# Mutating a minibinder against an IS200/IS605 transposase

The surface this binder covers is a β-strand, with its neighbouring helices and loops, on an IS200/IS605 family transposase from Planctomycetota.

Target sequence: MYLLTLRRIFTVPQSLAQLYIHLVFTTNQRTPFLADAAFRNHTHRYLAGVCKNQGSPAISIGGTEDHVHTLLRLGKTSSISELVRELKRDSSKWIKEENPQLEHFHWQQGYGAFSISPSHVNAIKSYISTQEEHHRKESFQDEFRRLCTKYGVELDERYAWD

Starting 72-residue binder: DDDDGRIVAAVPFEHRGQPFLATVDARPDLTVGFFASDDDPLADVDMAEARRVAAALFRERGVEVDPASVDQ

The two are predicted to dock like this:
């Protein structure tokens, strides 16, 4: 009985637990550098490759001409800040090499990172996969903004909007 | 859309010098997030620990959180 009680209390993290991270970042000043759909899709595939090589495989990547949503499974030893730096550095170099018309391409400073529950993964995956069909999914962002305002949390939209 | 996760509670908090925002939706699933500059070397975070801290804060406030949404 005592051991069962302790087991219930300490049945906490499973060794196979996974962290699901939703990353959001944008092009500098939301310039529509990724307006061409074929190149945008190629860019998303490249970003997925960077995620995989960093040990944090992407589940879904989507976005529009001026921002990217990435749903990934964070590696156990991975740093979110290092992953973002690598994503931005590698993709910016690759974009300029692959499309000389985008020689002035760069990402906006800053990003948002959200740890979501496993039960929410499919909803976020669906949200990301429909970004190209619906450029303005304002319900999520609007609710998030309203809550930030209500509870006095400052949201710096220069680094975090979508 | 198929996101039925209306936010029902939110709490800002700081953990190891990093500001976070935590939310609970109507399911009630826990989401924890932050915004950071690319150049901030202190923006590294233990998201699993941050989720546990957030869940404890909601529990103190009497806000229900699905236990499965805390442990990933």
């Amino acid at each position: 009985m005592y051991l069962l009680t302790l087991r219930r209390i300490f049945t906490v993290p499973q060794s196979l637990a996974q962290l699901y991270i939703h990353l959001v970042f944008t092009t500098n000043q939301r310039t529509p550098f990724l307006a061409d759909a074929a190149f945008r899709n190629h860019t998303h595939r490249y970003l997925a490759g960077v995620c995989k090589n960093q040990g944090s495989p992407a589940i879904s990547i989507g976005g529009t001409e001026d921002h990217v949503h990435t749903l990934l499974r964070l590696g156990k030893t991975s740093s979110i800040s290092e992953l973002v730096r690598e994503l931005k550095r590698d993709s910016s170099k690759w974009i300029k090499e692959e499309n000389p018309q985008l020689e002035h391409f760069h990402w906006q400073q800053g990003y948002g990172a959200f740890s979501i529950s496993p039960s929410h993964v499919n909803a976020i995956k669906s949200y990301i996969s429909t970004q190209e069909e619906h450029h303005r999914k304002e319900s999520f962002q609007d609710e998030f903004r309203r809550l930030c305002t209500k509870y006095g949390v400052e949201l710096d939209e220069r680094y975090a909007w979508d | 859309d198929d996101d039925d996760g209306r936010i029902v509670a939110a709490v800002p908090f700081e953990h190891r010098g990093q500001p976070f925002l935590a939310t609970v939706d109507a399911r009630p699933d826990l989401t924890v997030g932050f915004f950071a500059s690319d150049d901030d070397p202190l923006a590294d975070v233990d998201m699993a620990e941050a989720r546990r801290v957030a869940a404890a804060l909601f529990r103190e406030r009497g806000v229900e959180v699905d236990p499965a949404s805390v442990d990933q």

The binder's third strand pairs with the target's strand from Tyr111 to Ser115, and its helix lies alongside. All structures and binding outcomes here are computed by a structure prediction model, not measured. Each mutant is made from, and compared with, the running best, which at first is the starting design.

## Ala50→Val

Is Ala50→Val predicted to be beneficial, detrimental or neutral for binding?

Strongly detrimental: the model can no longer place the binder reliably. Ala50 sits in the binder's helix without a lasting target contact, so the interface offers no explanation. Valine's branched side chain may suit the helix less well.

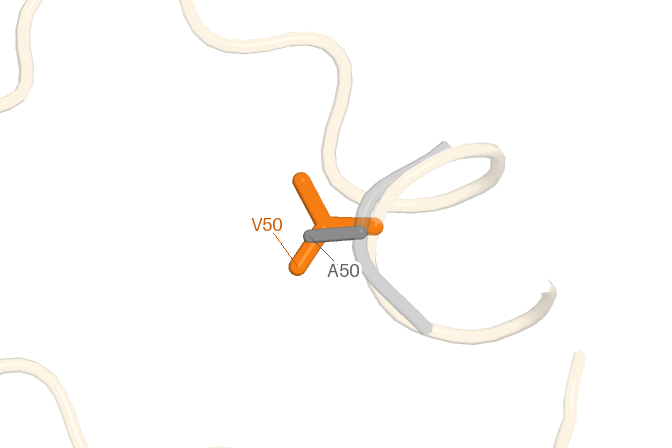
Ala50→Val, with the old side chain gray and the new one orange; target residues, blue in these close-ups, are too distant to appear. In every panel, a dashed line is a polar contact in that particular model; the text counts only contacts that most of the models share.

## Asp40→Ala

Is there any predicted binding penalty from Asp40→Ala?

Yes, a large one, and the docking becomes uncertain. This loop aspartate has no consistent partner on the target, so no lost contact accounts for the drop.

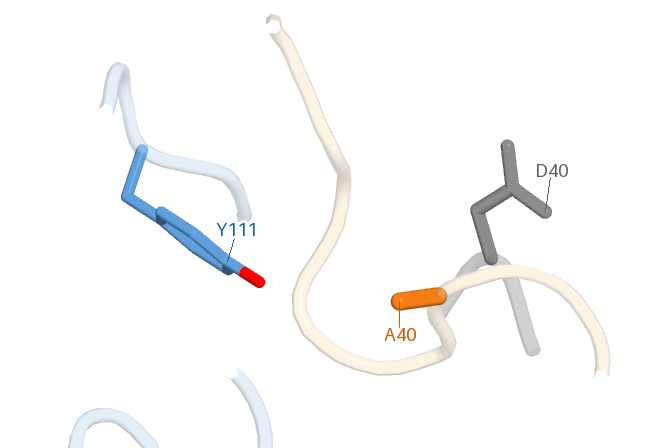
Asp40→Ala, shown with the target's Tyr111.

## Asp44→Ser

If you tried Asp44→Ser, what would you expect the model to say about binding?

A steep decline, with no dependable complex. From a binder loop, Asp44 hydrogen-bonds to the target's Ser79 and Ser81, despite the like charge of nearby Glu82. Serine would remove that repulsion, but may be too short to keep the bonds.

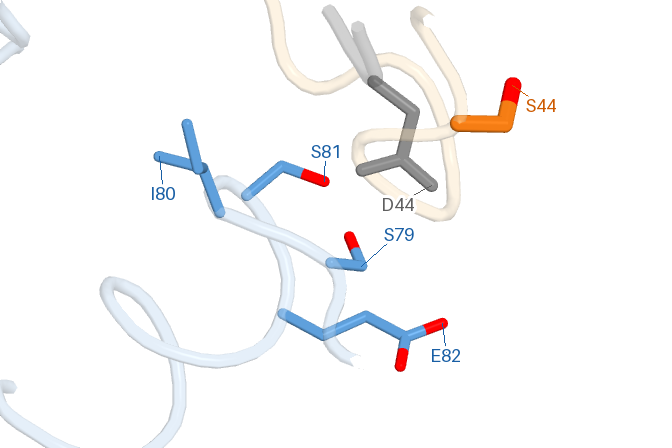
Asp44→Ser beside target residues Ser79, Ile80, Ser81 and Glu82.

## Val45→Ile

Which label fits the predicted effect of Val45→Ile: beneficial, detrimental or neutral?

Detrimental, by a wide margin. Loop residue Val45 does not regularly touch the target, yet an extra carbon leaves the binder's position in doubt. The contacts do not say why.

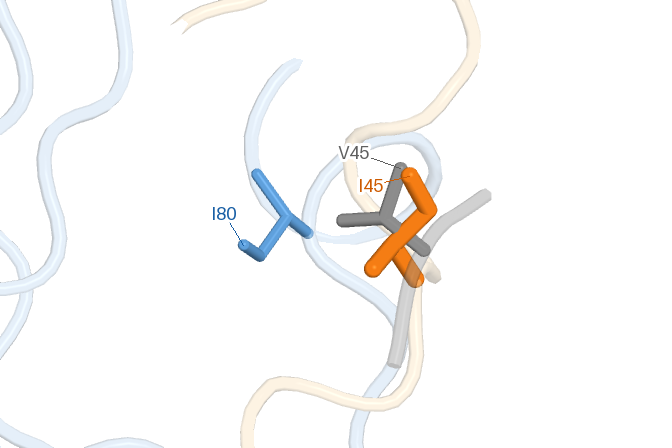
Val45→Ile near the target's Ile80.

## Asp39→Asn

Does Asp39→Asn carry a modelled binding penalty?

Yes, a heavy one, and no convincing arrangement emerges. Asp39, in the loop after the pairing strand, only grazes the target's Gln109. Asparagine keeps its shape without its charge, so the charge may matter, though no salt bridge supports that idea.

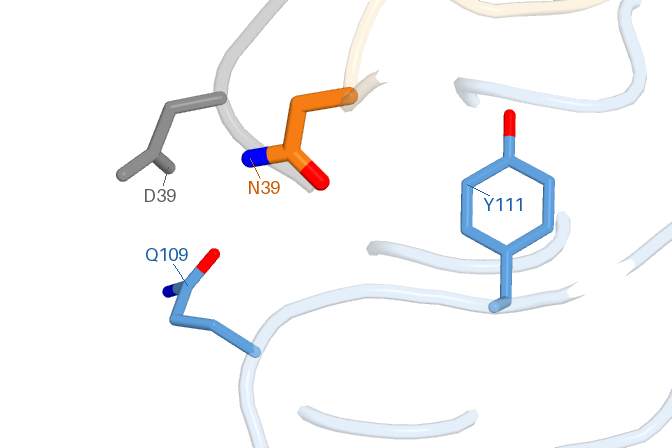
Asp39→Asn with the target's Gln109 and Tyr111.

## Asp38→Lys

What binding prediction would you anticipate for Asp38→Lys?

A sharp decline, leaving the complex unresolved. Loop residue Asp38 forms a salt bridge with the target's Lys88, rests against Lys88 and Gln109, and hydrogen-bonds to Gln109 and the Gly110 backbone. Reversing its charge probably turns attraction to Lys88 into repulsion.

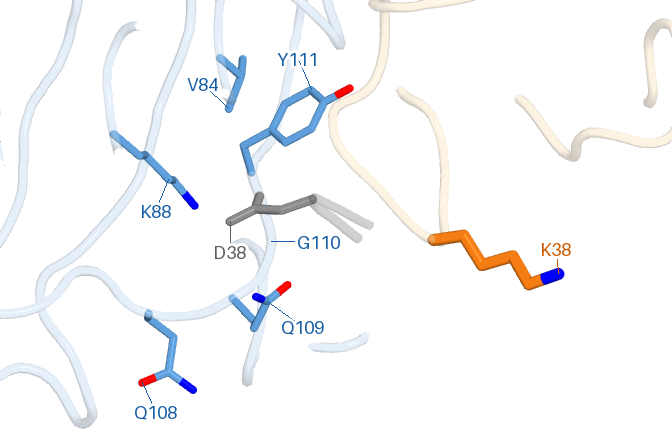
Asp38→Lys among target residues including Lys88, Gln109 and Gly110.

## Asp1→Gln

Would the model call Asp1→Gln beneficial, detrimental or neutral?

Severely detrimental, with no trustworthy placement. The binder's first residue has no stable hold on the target, so the result is unexplained. Such sensitivity at a chain end suggests that the starting prediction is fragile, which argues against reading too much chemistry into any one collapse.

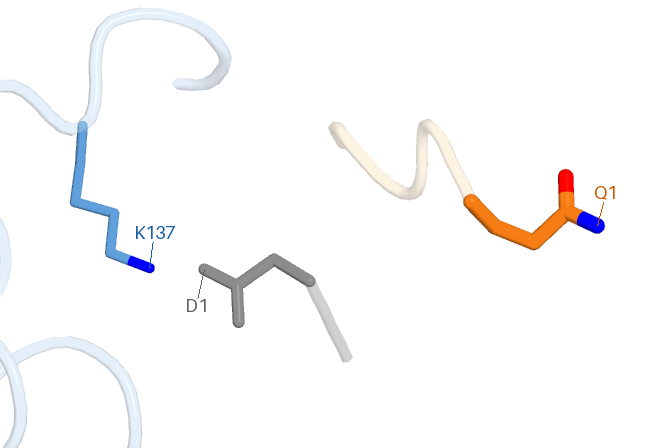
Asp1→Gln and the target's Lys137.

## Phe34→Gln

Is any binding penalty computed for Phe34→Gln?

Yes, a major one, and the model cannot settle on a complex. Phe34 lies mid-strand, with its backbone bonded to the target's Ala113 and its ring against Ile80, Tyr111 and Ala113. Flexible, polar glutamine is probably a poor substitute for a broad ring on this largely nonpolar patch.

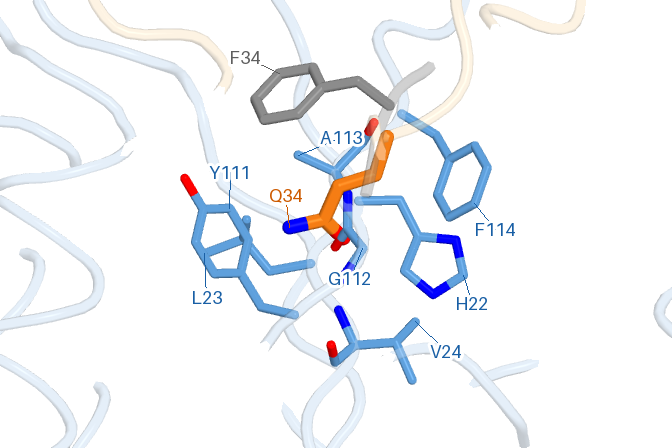
Phe34→Gln with nearby target residues, including Tyr111, Gly112, Ala113 and Phe114.

## Val32→Phe

If you tried Val32→Phe, how would you expect predicted binding to respond?

With a large decline and no credible docking. Val32 pairs backbone to backbone with the target's Ser115. Valine favors strands, and a much bulkier ring may crowd this pairing.

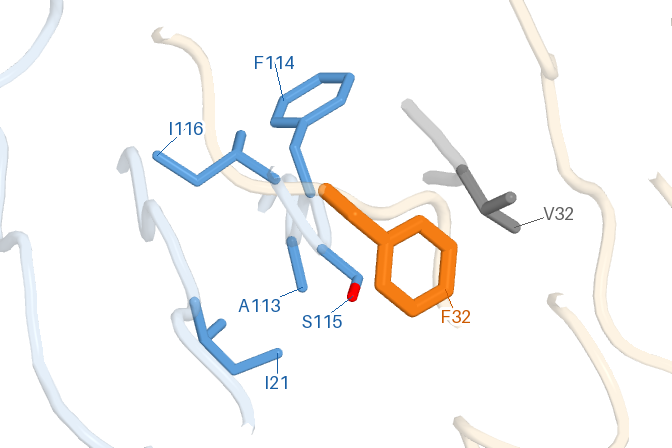
Val32→Phe near the target's Ile21 and its stretch from Ala113 to Ile116.

## Leu21→Gly

In the prediction, is Leu21→Gly beneficial, detrimental or neutral?

Very detrimental, and the binder's placement becomes unreliable. Leu21, on the binder's second strand, just brushes the target's Cys148 and Val153. Glycine removes that hydrophobic cover and may also loosen the binder's sheet.

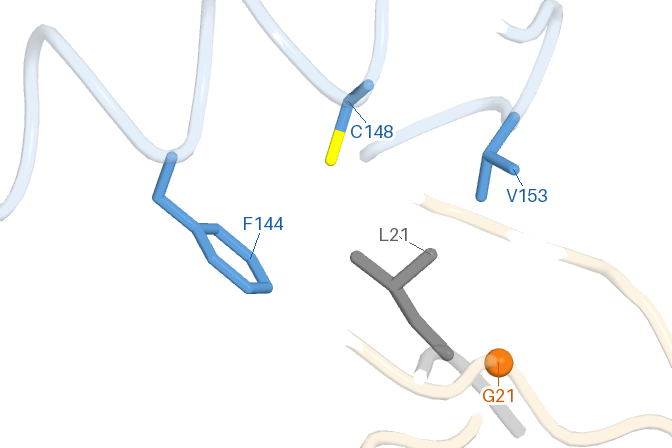
Leu21→Gly facing the target's Phe144, Cys148 and Val153.

## Asp39→Thr

Should we expect a modelled binding penalty from Asp39→Thr?

Yes, a large one, again without a well-defined complex. Threonine, like asparagine, removes the negative charge, which may be the common cause. The faint contact between Asp39 and the target's Gln109 explains little.

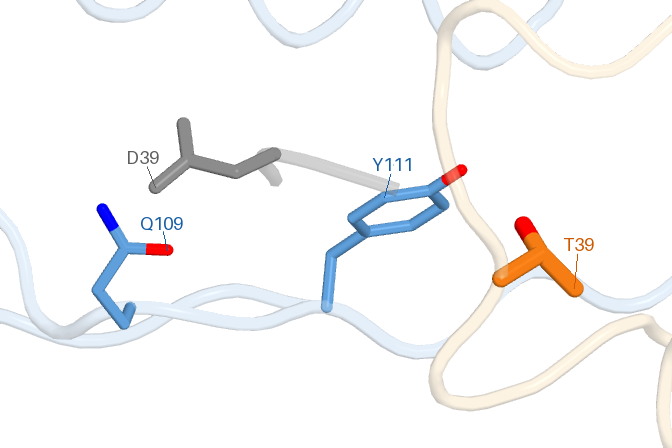
Asp39→Thr alongside the target's Gln109 and Tyr111.

## Phe34→Tyr

What would you anticipate for predicted binding with Phe34→Tyr?

An improvement, and this mutant becomes the running best. Tyrosine keeps the backbone pairing with the target's Ala113 and the packing against Tyr111 and Ala113. It gives up Ile80 but adds a hydrogen bond to Tyr111. Given glutamine's result, the site seems to reward a polar group when it comes on an aromatic ring.

Elsewhere, the binder's Phe35 picks up the target's Tyr159, while the binder's Gln72 loses its contact with target Leu19 and its bond to the Ile116 backbone.

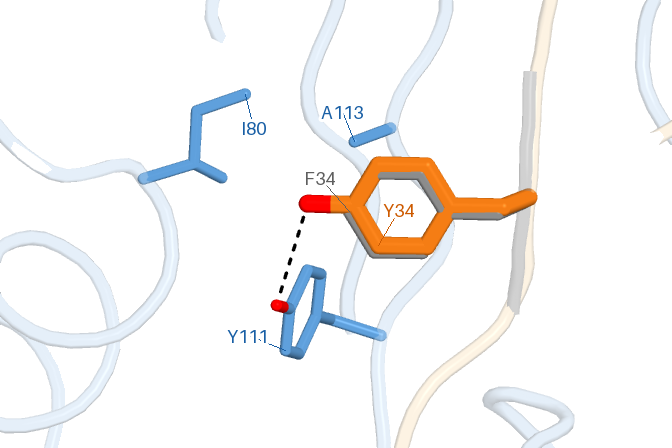
Phe34→Tyr with the target's Ile80, Tyr111 and Ala113.

## Ala36→Val

With Tyr34 carried forward, is Ala36→Val predicted to be beneficial, detrimental or neutral?

Strongly detrimental, and confidence in the docking vanishes. Ala36 ends the pairing strand, bonded backbone to backbone with the target's Tyr111 and tucked against it. Valine usually suits strands, so lack of room is a plausible cause.

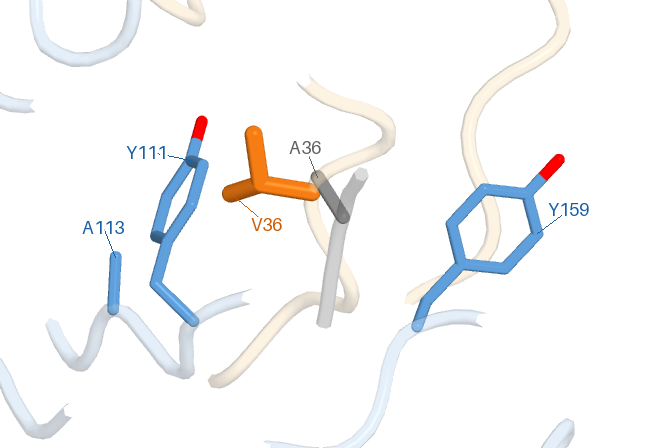
Ala36→Val amid the target's Tyr111, Ala113 and Tyr159.

## Asp40→Ala with Tyr34

Is there a predicted binding penalty from Asp40→Ala in the Tyr34 design?

Yes, a clear one, though milder than before. Neither aspartate nor alanine holds on to the target here, but the binder's Phe35 loses touch with target Tyr159. Any effect is presumably indirect, perhaps through the loop's shape.

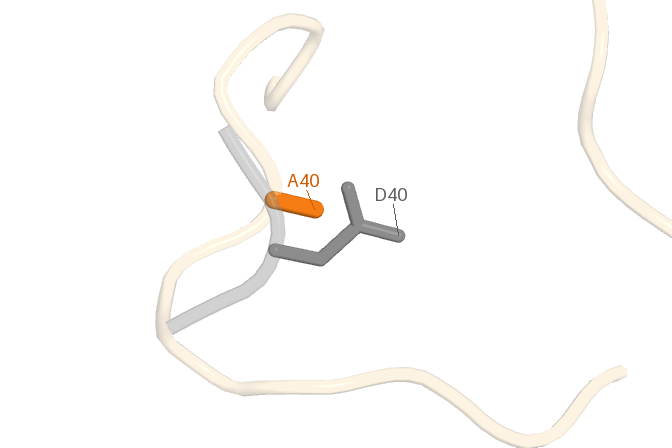
Asp40→Ala, with no target residue near enough to be drawn.

## Ala43→Leu

If you tried Ala43→Leu, what modelled outcome would you expect?

A decline. Loop residue Ala43 only skims the target's Ser81, whereas Leu43 makes a backbone hydrogen bond to it, and the binder's Asp29 settles against target Ser117. These gains do not explain the loss, and they show that added contacts need not improve a prediction.

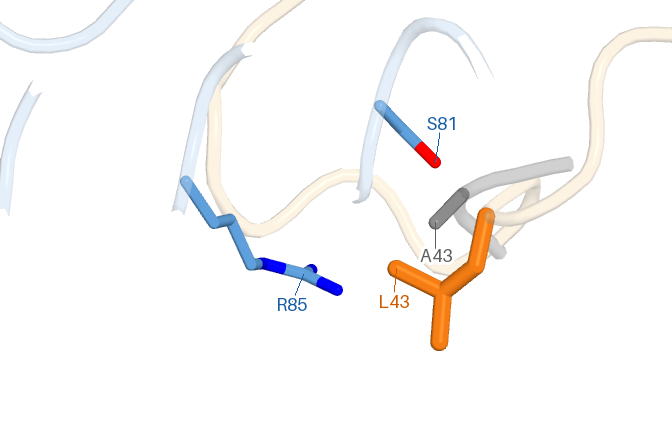
Ala43→Leu near the target's Ser81 and Arg85.

## Asp71→Glu

Which describes the computed effect of Asp71→Glu: beneficial, detrimental or neutral?

Detrimental. This position in the binder's tail keeps its charge and has no lasting target contact with either side chain. The binder's Phe35 again parts from target Tyr159, but how the longer side chain would cause that is unclear.

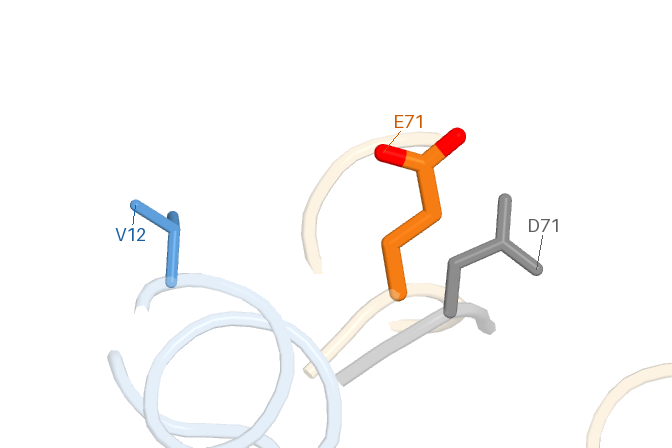
Asp71→Glu and the target's Val12.

## Ser37→Lys

Does the model predict any binding penalty from Ser37→Lys?

None; it's a bonus, and this mutant becomes the running best. Just past the pairing strand, Ser37 rests on the target's Tyr159. The longer lysine lies against target Arg158 instead, presumably using its hydrocarbon stem, since both tips are positive. The binder's Pro19 now meets Tyr159, and its Asp29 nestles against target Ser117. The gain may come from this rearranged packing.

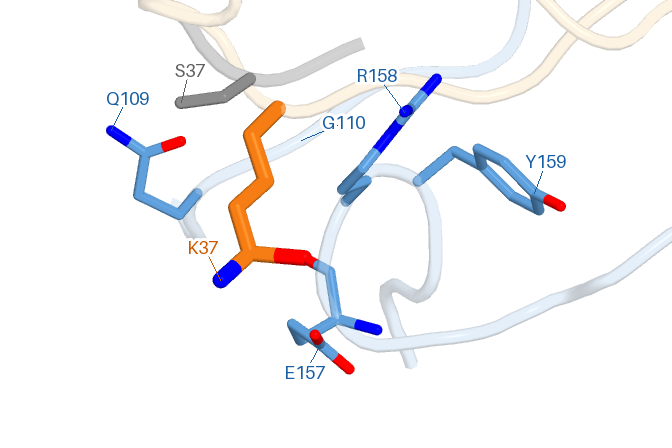
Ser37→Lys with target residues including Glu157, Arg158 and Tyr159.

## Lys37→His

With Tyr34 retained, what binding prediction would you anticipate for Lys37→His?

A decline, so lysine stays. Histidine leaves the target's Arg158 for Tyr159, and the binder's Pro19 loses its contact there. Serine and histidine both occupy Tyr159, which suggests that lysine helps by reaching elsewhere and leaving room for Pro19.

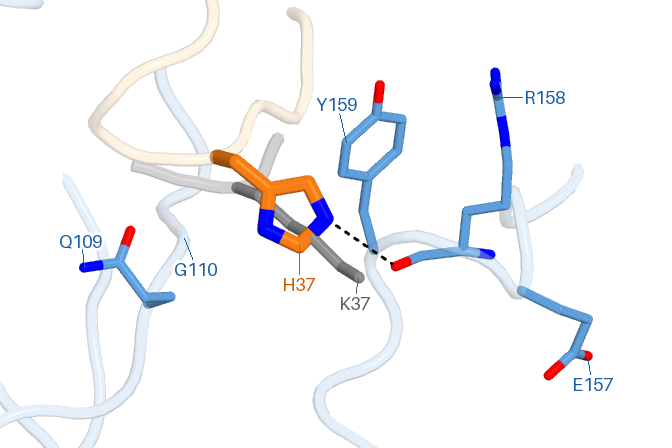
Lys37→His with target residues including Glu157, Arg158 and Tyr159.

## What this target wants from a binder

The best design carries Phe34→Tyr and Ser37→Lys. Its predicted binding is far better than the starting design's, and the model is confident of its interface.

Final binder sequence: DDDDGRIVAAVPFEHRGQPFLATVDARPDLTVGYFAKDDDPLADVDMAEARRVAAALFRERGVEVDPASVDQ

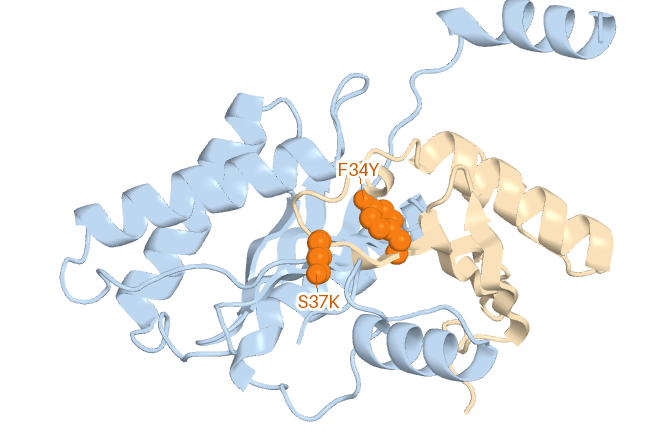
The whole final complex, with the target pale blue, the binder pale orange and the side chains that differ from the start as orange spheres.

The predictions favor a binder strand whose Val32, Tyr34 and Ala36 pair with the target's Ser115, Ala113 and Tyr111. They prefer a compact side chain at 32, an aromatic ring with a hydroxyl at 34 and a very small side chain at 36. The binder's Phe35, never mutated, lies against the target's Phe114, Phe144, Leu155 and Trp161, and the binder's Leu21 covers target Phe144, Leu147 and Cys148. Both sites appear to suit large hydrophobic residues.

Around this core, the model favors long, flexible lysine at binder position 37, aspartate at 38 for the target's Lys88, and aspartate at 44 for the target's Ser79. The binder's Asp29 hydrogen-bonds to target Ser117 and Ser119, and its Arg51 to target Ser115, though neither was varied.

The predictions argue against extra bulk at binder positions 32 and 36, losing the ring at 34, glycine at 21 and a positive charge at 38. They also disfavor every tested replacement of an aspartate in the loop from 38 to 44. Even mutations with little or no target contact can lower predicted binding, so those positions should not be assumed free to change.